A nanobody against an ABM domain-containing protein from Aeropyrum

The surface covered by the nanobody had two parts: a helical stretch bearing both charged and nonpolar side chains, and neighbouring strands with exposed backbone. It belonged to an ABM domain-containing protein from Aeropyrum. Every structure and outcome here was predicted by computer, and none was tested experimentally.

Target sequence: MAFAIANYIRAETPEAFDKVIEAFTGRAGLVERMEGFRSLQVLANRDRLEVVVITVWESREHFERWVESREFEEAHKRARRRRLEGTTSEGVEYEVLDFTCRG

Starting nanobody sequence: QVQLQESGGGLVQAGGSLRLSCAASEHNDSIELVGWFRQAPGKEREFVAAIDLYSGRTYYADSVKGRFTISRDNAKRTQYLQMSSLKPEDTAVYYCAAAHVNYRERLESNFRYWGQGTQVTVSS

Backbone model:
């Protein structure tokens, strides 16, 4: 069953929001190399000071291997070192529904 | 492999206080949320409290708000649950838990690492 997770990153100030955006432009692309990875979208809404990071996976187990991986730990450590002060994050899990457009 | 070890459980009179501790065996930068669940006899395990290790934000079940306080000592890799104004309904096995993501729902299935549990018994 395909699995998605959305990480909602909220910033307290426009300055913190800009730092979150900057952090994503410099990323190494480690998640894209993981087995079962399907897609990554990073969405930004400046009026809400919110960034949403959505990853889609072949299964929940594939996502779990990612968060337990050395690659994930290294990426998370780098974000912590950059001190994304004034931000919070919250993850929400989704089942990916198989929809077809009317045609 | 992160291992969690609870301590501090015991028998206490209603209205009393108790502090639970949970220590992690090693540092792991990929763990973001740590917290506590509890399970009373014949009931499902339920969320009690959690703290986000990076933002410091805390979360509580409605049944314990104002009576329980979660805190964290990062240097010791230890979280604490200060329980006050204890009621017989708080009697349960309390489990320490940790997750890689700060999940909104705080479901049991969202937590990857678990301690063995410590018994808290509140007498009338």
């Amino acid at each position: 069953m395909a699995f998605a997770i959305a990480n909602y990153i909220r910033a307290e100030t426009p300055e913190a929001f800009d730092k979150v955006i900057e952090a994503f432009t410099g990323r190494a692309g480690l998640v894209e190399r993981m087995e079962g990875f399907r897609s990554l979208q990073v969405l930004a809404n400046r009026d809400r000071l919110e960034v949403v990071v959505i990853t889609v996976w072949e299964s929940r187990e594939h996502f779990e291997r990612w968060v337990e991986s050395r690659e994930f730990e290294e990426a998370h450590k780098r974000a912590r070192r950059r001190r994304l002060e004034g931000t919070t994050s919250e993850g929400v899990e989704y089942e990916v529904l198989d929809f077809t457009c009317r045609g | 492999q992160v291992q969690l070890q609870e301590s501090g459980g015991g028998l206490v009179q209603a209205g009393g206080s108790l502090r639970l501790s949970c220590a992690a065996s090693e540092h792991n930068d990929s763990i973001e949320l740590v917290g506590w669940f509890r399970q009373a006899p014949g009931k499902e395990r339920e969320f009690v409290a959690a703290i986000d290790l990076y933002s410091g934000r805390t979360y509580y079940a409605d049944s314990v708000k104002g009576r329980f306080t979660i805190s964290r000592d990062n240097a010791k890799r230890t979280q604490y649950l200060q329980m006050s104004s204890l009621k017989p309904e708080d009697t349960a096995v309390y489990y320490c838990a940790a997750a890689h993501v700060n999940y909104r729902e705080r479901l049991e299935s969202n937590f990857r690492y678990w301690g063995q549990g410590t018994q808290v018994t509140v007498s009338s």

Numbering runs sequentially along each chain, without an antibody scheme. Mutated residues belong to the binder, and the partners they touch belong to the target. Each round was made from the current lead, the best design up to that point, and compared with it.

1. The first round put alanine in place of Asp29, lysine in place of Arg57 and tyrosine in place of Arg106. Asp29, in CDR1, had formed salt bridges with target Lys77 and Arg80, while the arginines grazed Thr88 and Glu90, respectively. The variant's predicted hold was looser, so the starting design stayed. Ala29 made backbone hydrogen bonds but could not pair charges, a plausible cost, although the three mutations were not separated.

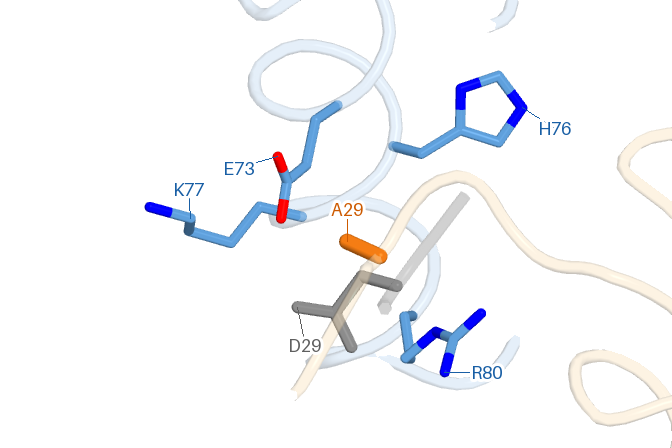
Alanine in place of Asp29 near Glu73, Lys77 and Arg80, with the old side chain gray, the new one orange and target residues blue. In every panel, a dashed line is a polar contact in that particular model; the text counts only contacts that most of the models share.

2. Next came aspartate in place of Glu108, a CDR3 residue without steady target contact. Predicted binding deteriorated sharply, and the mutation was dropped. The variant could not be placed confidently on the target. Contacts did not explain this, though the longer side chain may have supported the loop's shape.

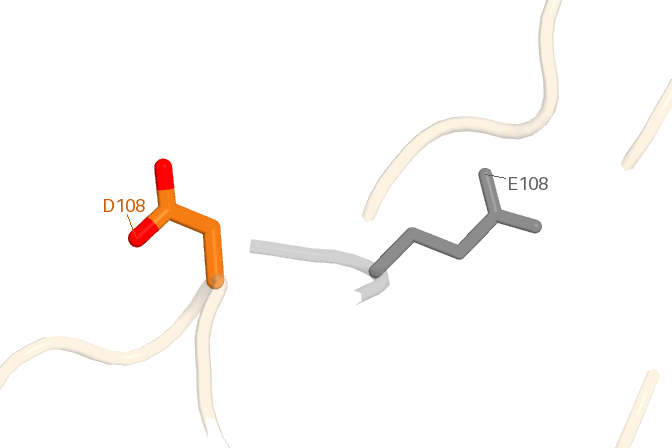
Aspartate in place of Glu108, overlaid on the earlier pose, with no target residue close enough to draw.

3. This round tried glycine in place of Ser30, which had rested against target Phe72 and Glu73. The modelled interface strengthened, and the variant became the current lead. Gly30 only brushed the helix, and binder Tyr54 lost its hydrogen bond to target His76. Removing the side chain perhaps let CDR1 settle more comfortably.

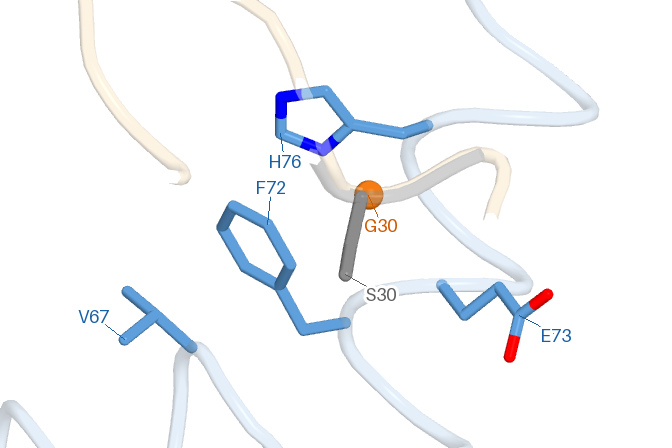
Glycine in place of Ser30, beside target Val67, Phe72, Glu73 and His76.

4. Three mutations came together: glutamine in place of Glu32, aspartate in place of Tyr54 and isoleucine in place of Val101. Glu32 had hydrogen-bonded to target Ser89, Tyr54 had leaned on His76 and Arg80, and Val101 had touched Ile5. The takeaway was improved predicted binding, and all three were carried forward. Gln32 kept the hydrogen bond, Asp54 formed a salt bridge with Arg80, and Ile101 also reached Phe63 and Val67. Better charge pairing and fuller hydrophobic packing could both have contributed.

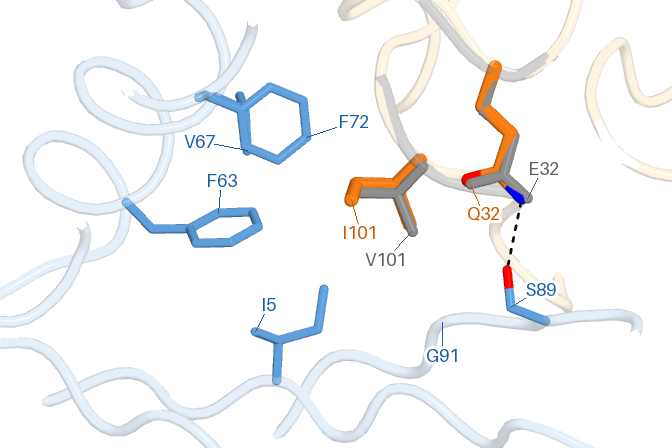
Isoleucine in place of Val101 and glutamine in place of Glu32, with target Ile5, Phe63, Val67 and Ser89.

5. The next variant had threonine in place of Ser55, leucine in place of His100 and lysine in place of Arg104. Ser55 had skimmed target Thr87 and Thr88. His100 had hydrogen-bonded to the Val67 backbone, and Arg104 had formed a salt bridge with Glu90 and backbone bonding with Gly91. The computed hold was far looser, and the current lead stood. The binder shifted pose, with Leu100 against Phe72, Glu73 and His76, and Lys104 near the like-charged Arg60. Altering two anchors together may have unseated CDR3.

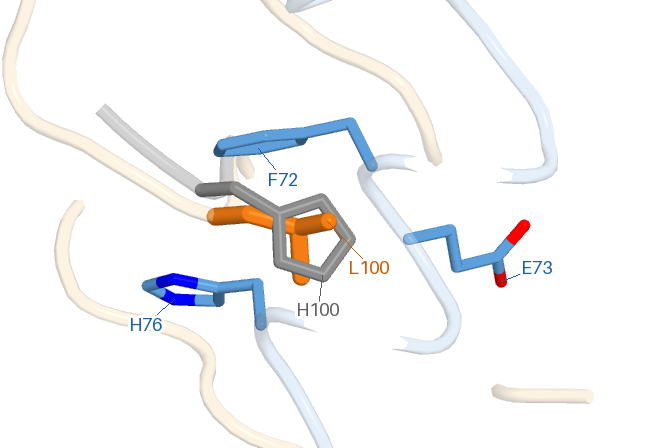
Leucine in place of His100 near target Phe72, Glu73 and His76, with the old binder overlaid on the new pose.

6. A single mutation put glutamine in place of Asn110, which had hydrogen-bonded to target Arg60. Binding was predicted to deteriorate, so the current lead stayed. Gln110 found no steady partner, and binder Asn102 lost its hydrogen bond to the target Ser89 backbone. In this setting, the longer amide apparently gave up a contact without replacing it.

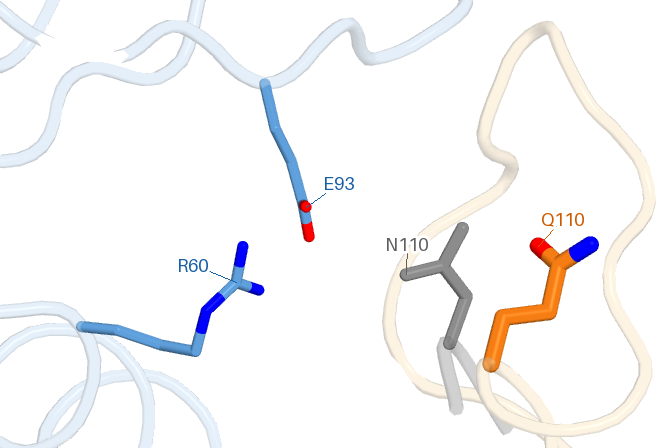
Glutamine in place of Asn110, with target Arg60 and Glu93.

7. This round combined histidine in place of Asn28, arginine in place of Tyr103 and proline in place of Asn110. Asn28 had grazed target Glu73, Tyr103 had lain against Ile5 and hydrogen-bonded to Glu93, and Asn110 had bonded to Arg60. The model predicted a much weaker interface, and none was kept. No reliable pose emerged. A charge near Ile5 or a proline constraining CDR3 might have been responsible.

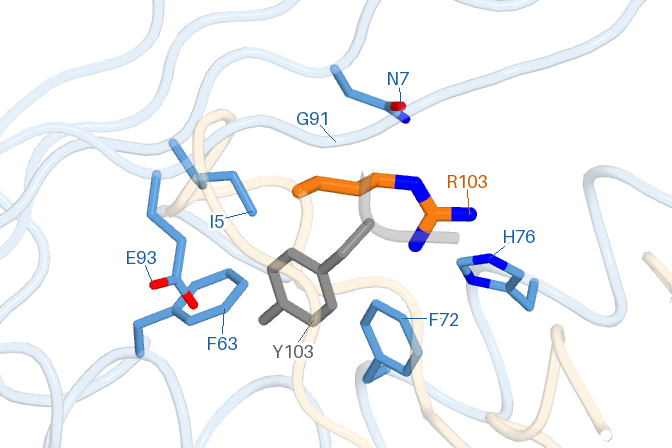
Arginine in place of Tyr103, overlaid on the earlier pose near target Ile5, Phe63 and Glu93.

8. Then came leucine in place of Gly30, which had lightly touched target Phe72 and Glu73. The upshot was poorer predicted binding, and glycine remained. Leu30 packed against Glu68, Phe72 and Glu73, but binder Asp29, His100 and Asn110 each lost a hydrogen bond. Since glycine also beat serine, a side chain here probably displaced more useful contacts.

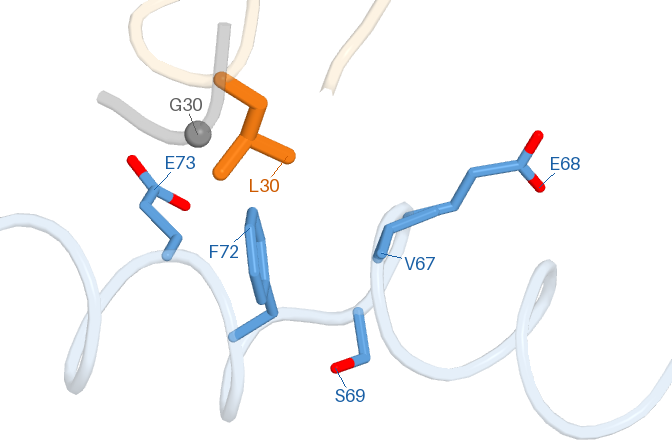
Leucine in place of Gly30, beside target Glu68, Phe72 and Glu73.

9. The next mutation was asparagine in place of Tyr113, which had only brushed target Glu68. The predicted hold was neither firmer nor looser, and the current lead was retained. Asn113 made no steady contact, and nearby contacts were reshuffled, suggesting that the ring contributed little.

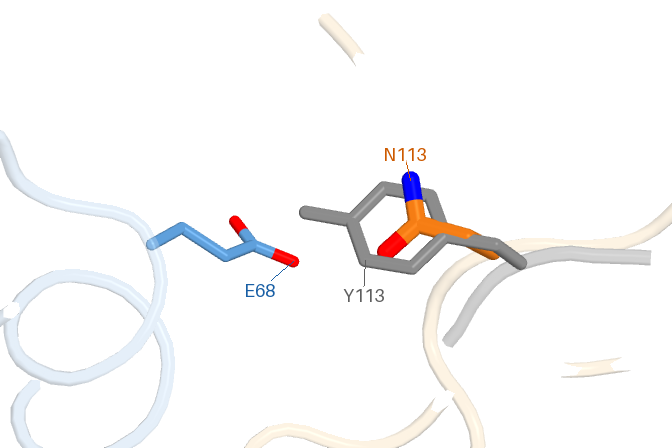
Asparagine in place of Tyr113, with target Glu68.

10. This variant carried alanine in place of Val34, arginine in place of Leu107 and glutamine in place of Asn110. Only Asn110 had a steady contact, its hydrogen bond to target Arg60. Predicted binding improved, making this the current lead. Ala34 and Arg107 stayed clear of the target, but Gln110 now hydrogen-bonded to Glu93. Binder Arg106 and Arg112 gained salt bridges with target Glu90 and Glu64, respectively. Because Gln110 alone had fared worse, one or both companions probably helped, perhaps by repositioning CDR3.

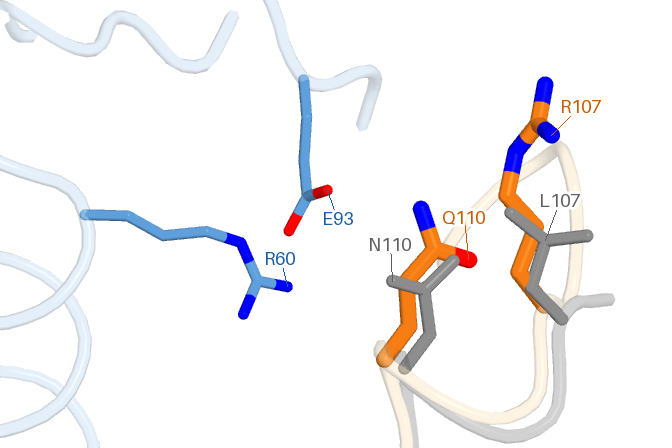
Glutamine in place of Asn110 and arginine in place of Leu107, with target Arg60 and Glu93.

11. Tyrosine in place of Arg106 was now tried alone, at a residue that had formed a salt bridge with target Glu90. The modelled interface weakened greatly, so arginine stayed. Tyr106 made no steady contact, and binder Asn102 and Arg104 lost hydrogen bonds to the target backbone at Ser89 and Gly91. The arginine likely helped hold CDR3 along this strand.

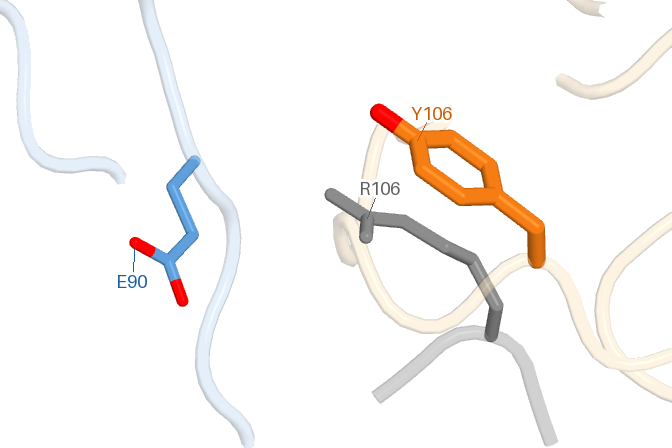
Tyrosine in place of Arg106, with target Glu90.

12. This round put asparagine in place of Ser109, which had grazed target Arg60. In short, predicted binding held steady, and the mutation was not adopted. Asn109 made the same glancing contact, so this peripheral position seemed to accept either small polar residue.

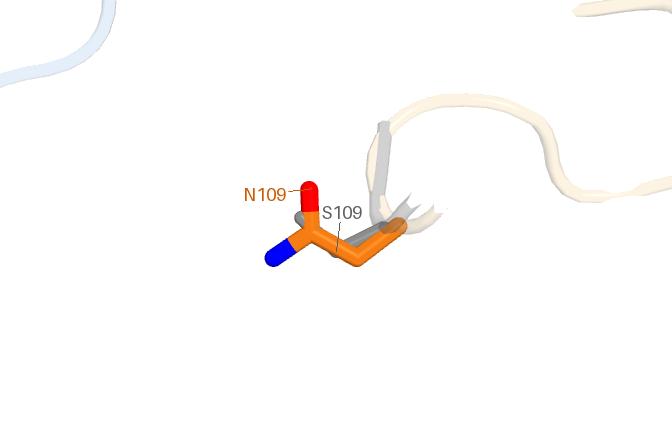
Asparagine in place of Ser109, with no target residue near enough to show.

13. Next was lysine in place of Arg112, which had formed salt bridges with target Glu64 and Glu68 while lying near Arg60. The computed hold was about as firm as before, and the current lead stood. Lys112 paired only with Glu64 but no longer sat close to Arg60. Reduced repulsion may have offset the lost bridge.

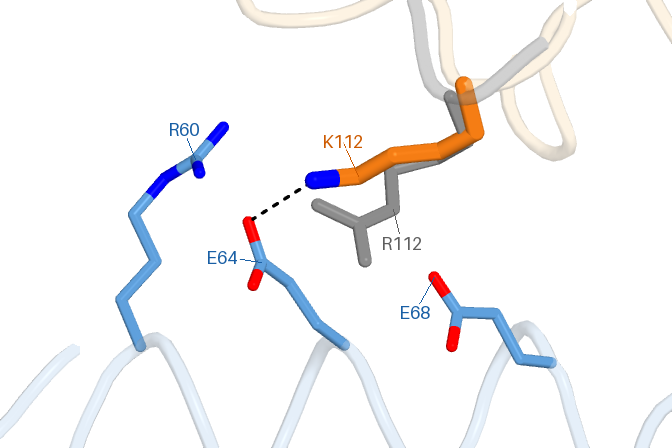
Lysine in place of Arg112, among target Arg60, Glu64 and Glu68.

14. In CDR2 went glutamine in place of Asp52, histidine in place of Ser55 and serine in place of Tyr59. The old residues had lightly touched the target strand from Thr87 to Glu90. Binding was expected to deteriorate, and the set was discarded. His55 packed on Thr88, but binder Gln32 swapped its hydrogen bond from target Ser89 to His76, while binder Asp29 and Asp54 lost theirs to His76. The remodelled loop may have disturbed this polar network.

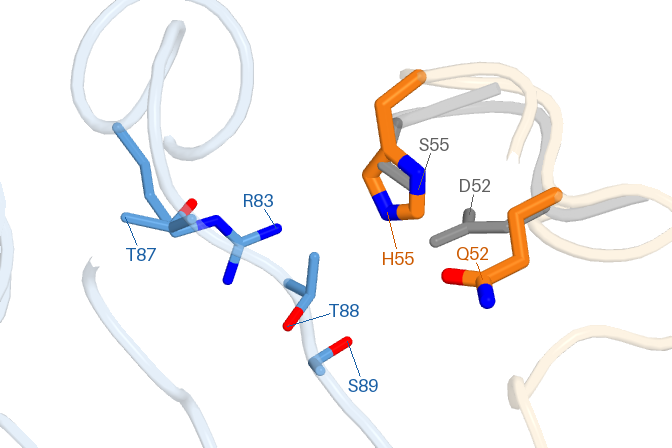
Histidine in place of Ser55 and glutamine in place of Asp52, near target Thr87, Thr88 and Ser89.

15. This round tried tryptophan in place of Asp29, leucine in place of Gln32 and isoleucine in place of Tyr103. Asp29 had paired with target Arg80, Gln32 had hydrogen-bonded to Ser89, and Tyr103 had rested on Glu93. The model predicted a weaker interface, leaving the current lead unchanged. All three replacements packed against the target, but the salt bridge and the Ser89 bond vanished, and binder Ile101 lost contact with target Ile5 and Phe63. Nonpolar bulk seemed a poor substitute for polar pairing.

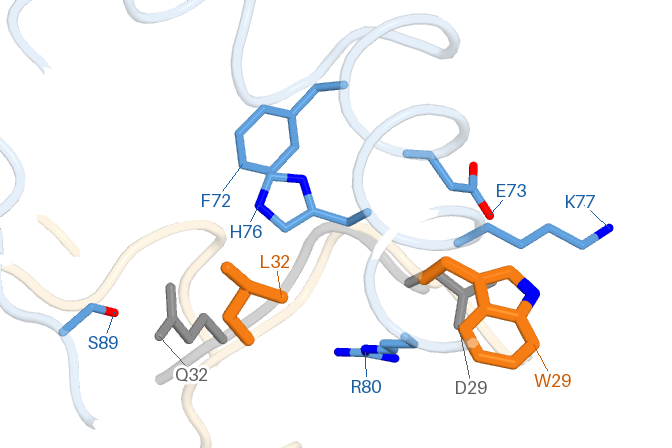
Tryptophan in place of Asp29 and leucine in place of Gln32, with target His76, Lys77, Arg80 and Ser89.

16. Another variant had alanine in place of Asp52, tryptophan in place of Tyr59 and isoleucine in place of Arg104. The first two had skimmed target Ser89 and Glu90, respectively, while Arg104 had formed a salt bridge with Glu90. The verdict was poorer predicted binding, and none was retained. Ile104 preserved the packing on Glu90 and Val92 and the backbone bonding with Gly91, but lacked the charge. Binder Asp54 also lost its bridge to target Arg80, so the cost may have been shared.

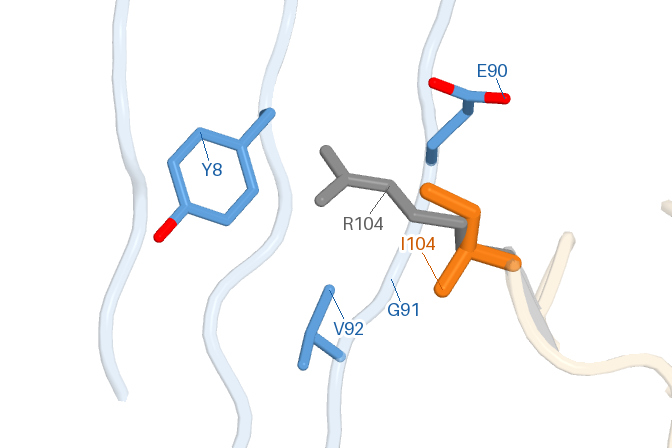
Isoleucine in place of Arg104, beside target Glu90, Gly91 and Val92.

17. This round put asparagine in place of Tyr59, phenylalanine in place of Tyr103 and leucine in place of Arg112. Tyr59 had brushed target Glu90, Tyr103 had lain on Glu93, and Arg112 had paired with Glu64 and Glu68. The predicted hold was far looser, and the current lead stayed. The binder had no dependable placement. Since lysine was tolerated at 112, losing that positive charge was a plausible but unisolated cause.

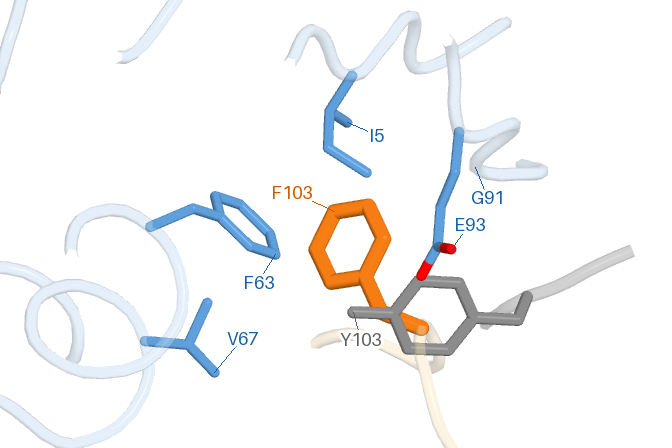
Phenylalanine in place of Tyr103, overlaid on the earlier pose near target Ile5, Gly91 and Glu93.

The best design came from round 10 and carried Gly30, Gln32, Ala34, Asp54, Ile101, Arg107 and Gln110. Its interface was confidently modelled, and its predicted binding was far better than that of the starting nanobody.

Final nanobody sequence: QVQLQESGGGLVQAGGSLRLSCAASEHNDGIQLAGWFRQAPGKEREFVAAIDLDSGRTYYADSVKGRFTISRDNAKRTQYLQMSSLKPEDTAVYYCAAAHINYRERRESQFRYWGQGTQVTVSS

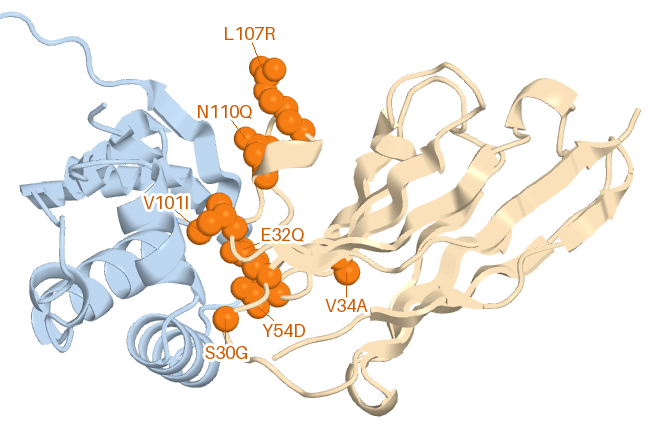
The final complex, with the target pale blue, the binder pale orange and side chains that differ from the start as orange spheres.

Against this target, the predictions favored a CDR3 hydrogen-bonded to the strand backbone at Ser89 and Gly91 through binder Asn102 and Arg104. Binder Ile101 supplied a hydrophobic side chain for target Ile5, Phe63, Val67 and Phe72, with binder His100 bonded to the Val67 backbone. Charges were best matched locally: binder arginines at 104 and 106 for target Glu90, arginine or lysine at 112 for Glu64, and aspartates at 29 and 54 for Arg80. Binder Gln32 reached target Ser89, while binder Tyr103 and Gln110 met Glu93, the latter only in the design with Ala34 and Arg107.

The predictions argued against bulk at binder position 30, shortening Glu108 and trading salt bridges for nonpolar packing. Every variant that replaced Tyr103 also fared worse, though always with other mutations present, a caveat that applies to several of these preferences.